# Minibinder variants against a bacterial MBL fold metallo-hydrolase

The target was a bacterial MBL fold metallo-hydrolase.

Target sequence: MKLTYYGHSCFVLEADGTSILIDPFNAEVGYPLPTVSPAAVVVSHEHQDHNNVQAAAGTPKVIRGLREGGKEWAEVRERVGPVALTTVHVYHDDARGAKRGKNAMFIFDVEGLRIVHAGDLAHALSPEHIAAVDHVDVLMIPIGGHFTIGSQEAEAVIGQVKPRITIPMHYKTSVNADWPIGTVEDFIRGKPRVKRLSKNATITKAALPAEAEIWVLQV

Starting binder sequence: RRRELERRFGFTEKEMFKLLQNFMKTFLGIDLTDNAKIQRNFDGFTPEQYEMLVKFLERIKEMEKLV

Predicted structure:
């Protein structure tokens, strides 16, 4: 399985000739959008920086974590080629959605791997959330703060989920320098087993690290 | 002055100190984590630095409508 990072919370997951575009952003975010014709587009919630389904070429299947314009969680149980998709119902604030609404964390089960994209998670996980994710191999997690969990809260979530690979997202770079969010440098400072990689990474069950690692993908 | 900005933009004290920390590091190159030190630095802002902060906070309120 291959992940490619496009900045913000946008990834492309590729497995066995199937590609899935995750949380494509609008032009105002500032990174180059992927030039892809994916089998599906996945949307964690209905904010413009995550729901730009028009960025995808072709006629992809659109799988939304929320329904009724973002008012309710959708019940997601889908398959896209070799990839099984489910969601965990969470919030975009620490006030049960009263401030910023709902969010869906997407679970991708493929090639014996469980990959979780946390969307704009903005709170620590309950025991019910932890049970729902169960086993996590790869966690794409926001670290920027203000709109999402920040670095300290992300450390707590990582401690709850215990992924083998953590991929930080939704952080400040030179592209979004005026955003009120933290940098990936602040998140990784003083942490062990940090790897800086290119914009993509190939992950297999057999090659998972024995001890937890943080993978910073190039934007 | 800080409390005035909190009222004007609708931020709590906790939120405002986090925003000041981010602003100072990003735009002024000042990396502080202690709120008392952050407050003392804010108290010494030039009119130019204060105007930059106001524009930063205005941008954040615009983003809160979209993000």

All structures and effects described here are computed predictions, and none has been checked by experiment.

## M63->L

The change M63->L, in helix 4 of the binder, had a positive predicted effect. The starting design could not be placed reliably on the target, whereas this variant settled with L63 against target W179. Leucine's branched, less flexible side chain may have fitted that aromatic ring better than methionine. The variant became the template, the best design so far and the basis for further changes.

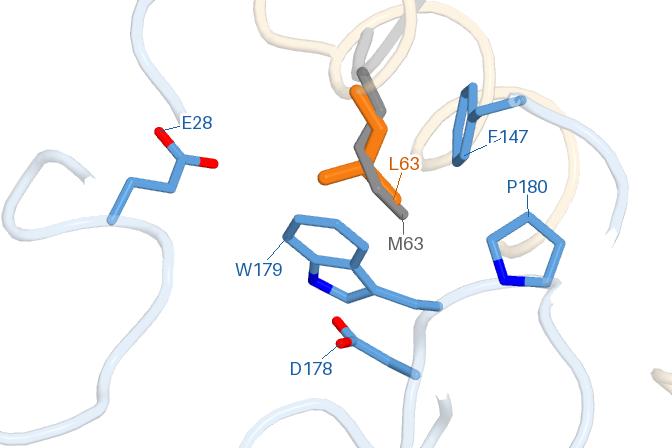
M63->L near target F147, W179 and P180, with the old side chain in gray, the new one in orange and target residues in blue. Dashes in these pictures mark polar contacts in a single prediction; the text counts only contacts that most of the models share.

## L66->M

The calculation favored L66->M, at the end of helix 4, and the change was carried forward. Leucine had rested against target Q48, D49 and W179. Methionine exchanged the D49 contact for one with E28 and kept the others, including a hydrogen bond between its backbone and that of Q48. Binder E64 also gained a hydrogen bond to target H146, so the benefit may have come partly from a small adjustment of the helix.

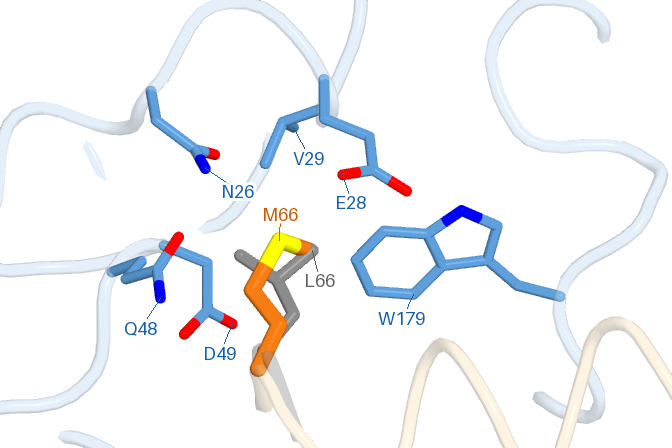
L66->M with target E28, Q48, D49 and W179.

## L63->T

With L63->T in helix 4, the variant was expected to be a much weaker binder than the template. Leucine had lain against target W179, but with threonine the model found no dependable binding arrangement. A shorter, partly polar side chain probably could not cover the tryptophan ring well enough to anchor the helix. L63 was retained.

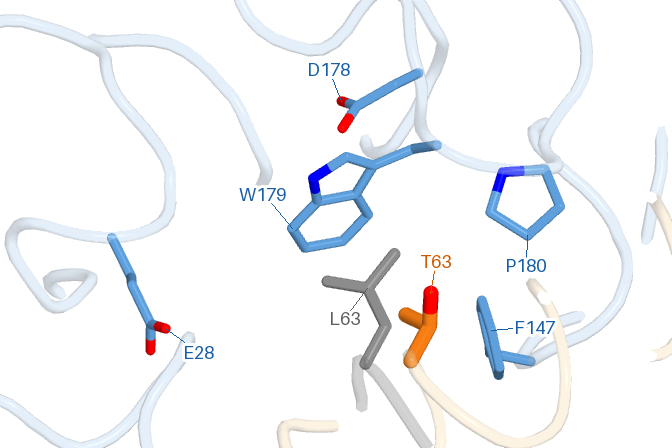
L63->T with target F147, W179 and P180.

## I60->V

Shortening a helix 4 side chain through I60->V gave a positive predicted effect. Isoleucine had touched target P180, while valine touched both P180 and H146. Both residues are branched and hydrophobic, and having one carbon fewer may have let this part of the helix sit more snugly against the two target loops. V60 became part of the template.

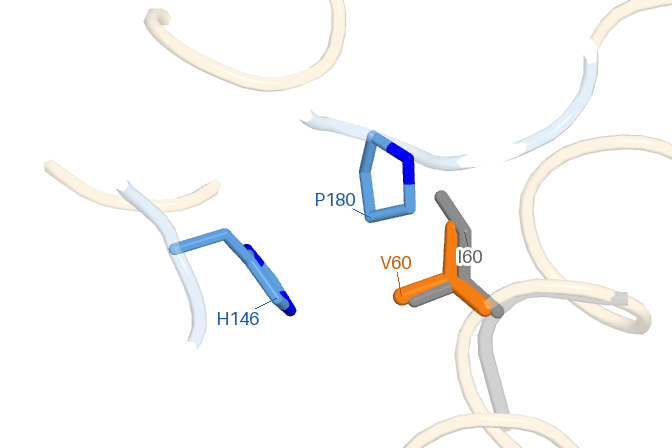
I60->V with target H146 and P180.

## F11->Y

F11->Y, in a binder loop, was about neutral in the calculation. Phenylalanine had made no consistent contact with the target, and tyrosine only grazed target H146. Elsewhere, binder L19 lost its contact with target P180, and binder M66 lost its backbone hydrogen bond to target Q48. These losses carried no evident net cost, and the template kept F11.

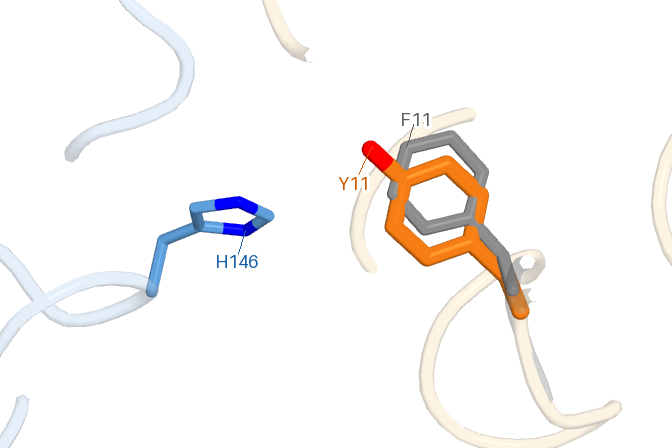
F11->Y with target H146.

## F56->W

The variant carrying F56->W in helix 4 was expected to be a stronger binder and became the template. Like phenylalanine, tryptophan lay against target P180, but it also formed a hydrogen bond to the backbone of target D178. Its ring NH provides a donor that phenylalanine lacks, which plausibly explains the gain.

Other contacts shifted too and may have contributed. Binder E15 gained a salt bridge with target K99, while binder L19 and R59 no longer packed against target P180 and D178, respectively.

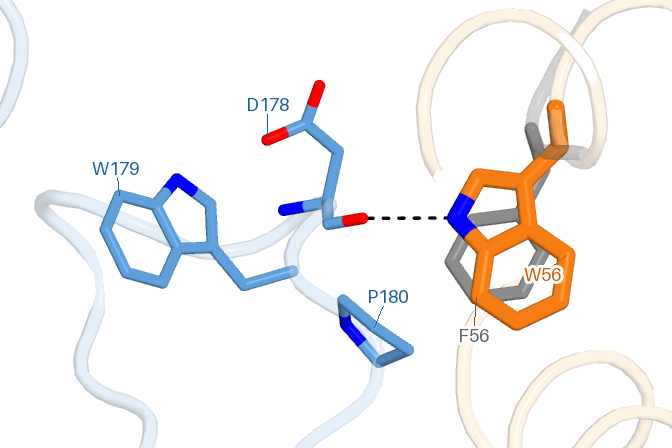
F56->W with target D178, W179 and P180.

## L19->T

In helix 2, L19->T had a negative predicted effect. Leucine had sat against the ring of target H146, which threonine scarcely reached. The smaller, more polar residue probably left that ring less well covered, and the change was not kept.

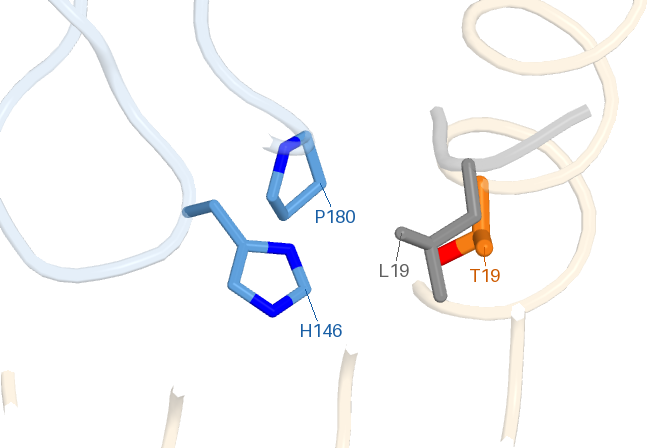
L19->T with target H146 and P180.

## N22->W

N22->W, also in helix 2, was disfavored by the calculation. Asparagine had touched target P180 while forming hydrogen bonds to K172 and the backbone of I181. Tryptophan spread across target H146, P180, I181 and G182 but made neither bond. A close approach between the positive charges of binder K25 and target R189 also disappeared. Apparently that relief and the broader packing did not make up for the lost hydrogen bonds, and N22 stayed.

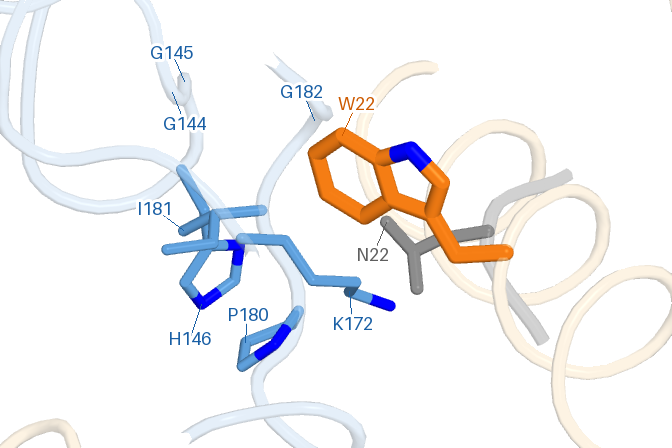
N22->W with target H146, K172, P180, I181 and G182.

## L63->G

The predicted effect of L63->G in helix 4 was strongly negative. Without the leucine side chain against target W179, the binder no longer had a well-defined position on the target. Glycine offers no side chain for packing and also tends to destabilize helices, so both effects may have been involved. The template was left unchanged.

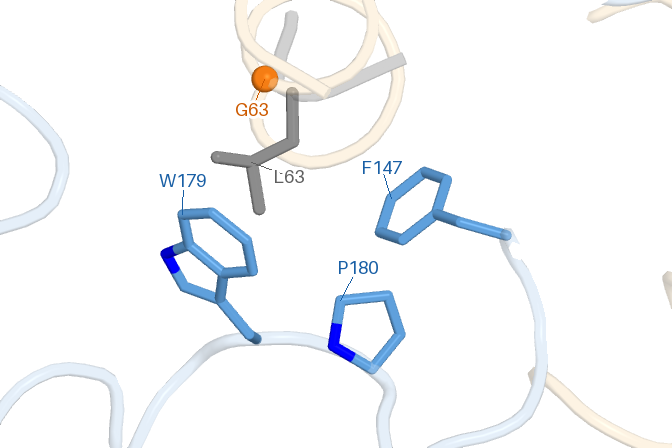
L63->G with target F147, W179 and P180.

## L19->F

L19->F in helix 2 was strongly disfavored by the calculation, and leucine was retained. Phenylalanine kept the contact with target H146 and added P180, but binder V60 lost H146 and binder M66 lost its backbone hydrogen bond to target Q48. The larger ring may have crowded helix 4 out of position. The lost bond alone was an unlikely explanation, since it had also disappeared in the neutral F11->Y variant. Together with the threonine result, this suggested a narrow size preference at position 19.

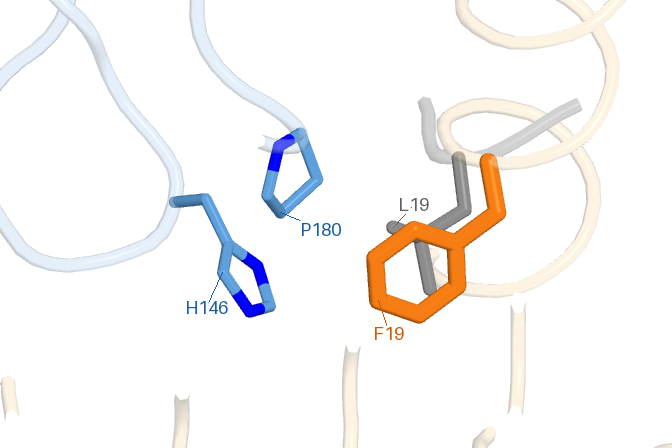
L19->F with target H146 and P180.

## L63->F

Placing an aromatic ring in helix 4 through L63->F was expected to give a much weaker binder. Where leucine had contacted target W179, phenylalanine reached F147, D178, W179 and P180. These added contacts did not explain the result, although the rigid ring may have been too bulky for the space. With methionine, threonine and glycine also less favored, the site appeared to need the size, shape and hydrophobicity of leucine, which stayed in the template.

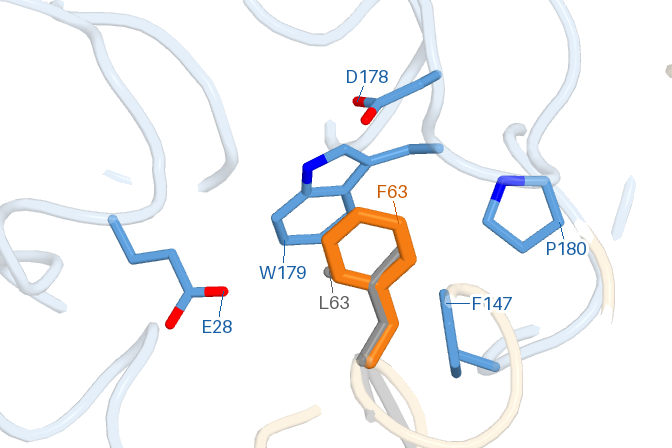
L63->F with target F147, D178, W179 and P180.

## R59->M

R59->M in helix 4 left the prediction essentially unchanged. Arginine had formed a salt bridge with target D178, and methionine simply leaned against the same residue. Charged groups pay a price for shedding water, so the salt bridge may have offered little net advantage over this packing. The change was not carried forward.

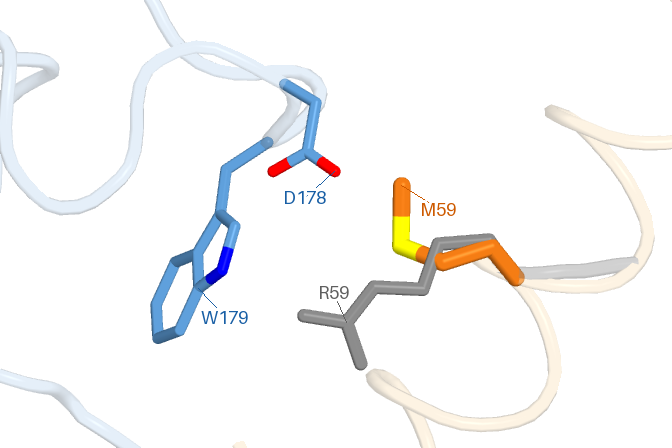
R59->M with target D178 and W179.

## T26->Y

T26->Y in helix 2 was neither favored nor disfavored by the calculation. Threonine had made a hydrogen bond to target K172. Tyrosine instead lay along target K172 and T183 and formed a hydrogen bond to D186, while binder N22 lost its own bond to K172. The new interactions seemed roughly to balance the lost ones, and T26 remained.

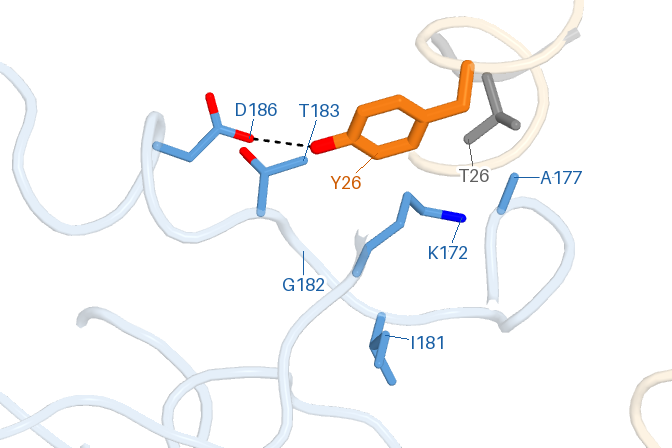
T26->Y with target K172, T183 and D186.

## P47->D

P47->D, early in helix 4, had no appreciable predicted effect. Neither proline nor aspartate made a lasting contact with the target. Both are commonly tolerated near the start of a helix, which was consistent with a neutral result away from the interface. The template kept P47.

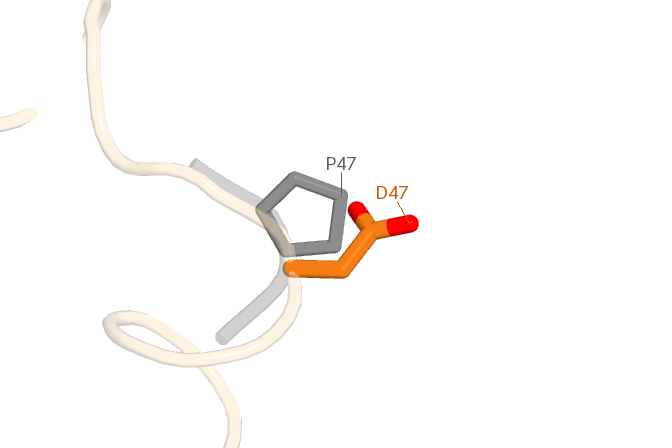
P47->D, with no target residue near enough to be shown.

## N22->F

N22->F in helix 2 had a negative predicted effect, so asparagine stayed. Phenylalanine lay over target P180, I181 and G182 but could not reproduce asparagine's hydrogen bonds to K172 and the I181 backbone. Elsewhere, binder L19 regained target P180, binder V60 lost target H146, and binder K25 was no longer close to target R189. As with tryptophan, extra packing seemed a poor exchange for the polar contacts.

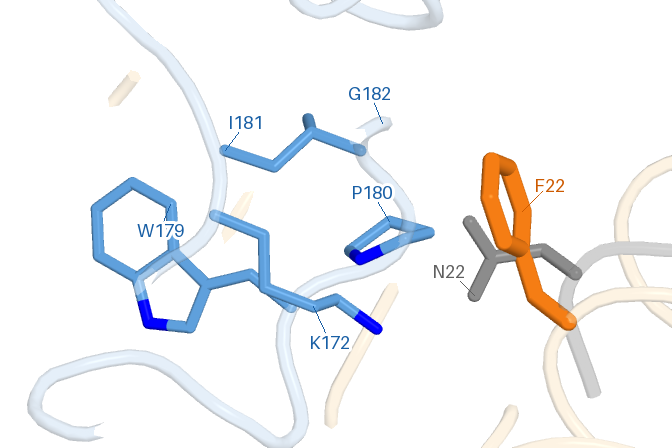
N22->F with target K172, P180, I181 and G182.

## E64->H

The variant with E64->H in helix 4 was expected to bind about as well as the template. Glutamate had formed a hydrogen bond to target H146 and rested against F147. Histidine preserved both interactions, added packing against H146 and formed a hydrogen bond to target R100. However, the salt bridge between binder E15 and target K99 was lost, possibly offsetting the local gains. E64 was retained.

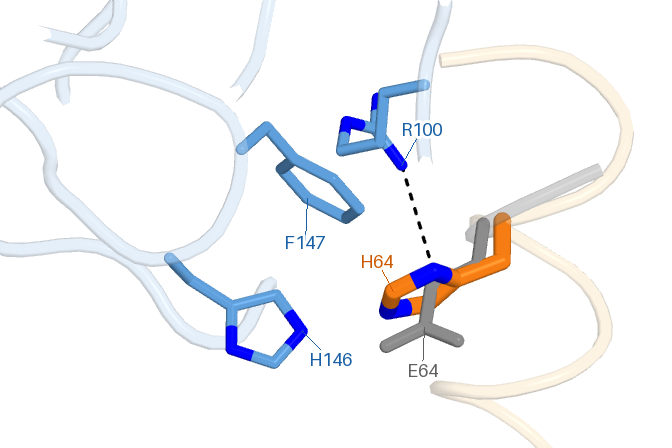
E64->H with target R100, H146 and F147.

## V67->R

At the binder's C-terminus, V67->R had a strongly negative predicted effect. Valine had nestled against target D49, F147 and W179, with its backbone forming hydrogen bonds to H47, H92 and R100. Arginine kept that packing and added a contact with target H47, salt bridges with D49 and D120, and a hydrogen bond to H170. The backbone hydrogen bonds were gone, however, as was the contact between binder V60 and target H146.

Fitting the long side chain into this histidine- and aspartate-rich site may have displaced the end of the binder, and burying its charge may have added a further cost. The change was not kept.

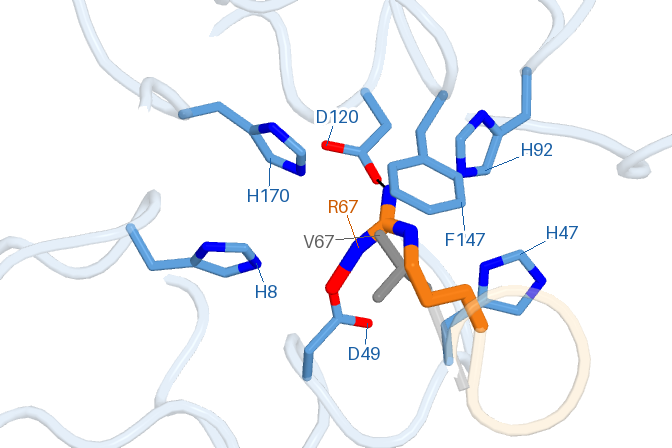
V67->R with target H47, D49, H92, D120, F147 and H170.

## Combined changes: M63->L, L66->M, I60->V and F56->W

The best design carried M63->L, L66->M, I60->V and F56->W. It was expected to be a much stronger binder than the starting design, and its interface was predicted with confidence.

Final binder sequence: RRRELERRFGFTEKEMFKLLQNFMKTFLGIDLTDNAKIQRNFDGFTPEQYEMLVKWLERVKELEKMV

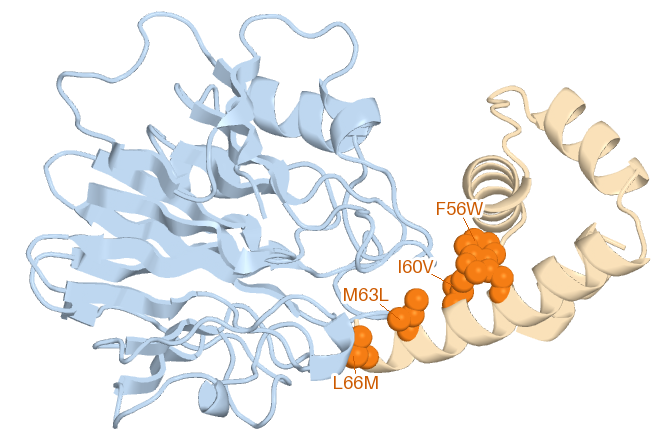
The final complex, with the target in pale blue, the binder in pale orange and the side chains that differ from the start as orange spheres.

The predictions favored a binder whose helices 2 and 4 set closely fitting hydrophobic side chains against target H146, F147, W179 and P180. On the binder, that meant leucine at 19 and especially at 63, valine at 60, methionine at 66, and tryptophan at 56, where the ring could also donate a hydrogen bond. Asparagine was preferred at 22, bonding to target K172 and I181, and a compact valine at 67, with its backbone bonded to target H47, H92 and R100. Binder positions 26, 59 and 64 also touched the target but tolerated the alternatives tried.

The calculation disfavored threonine or phenylalanine at binder positions 19 and 63, glycine at 63, aromatic rings at 22 and arginine at 67. Larger side chains at these positions reached more of the target yet fared worse, suggesting that good fit and preserved hydrogen bonds mattered more than added contact.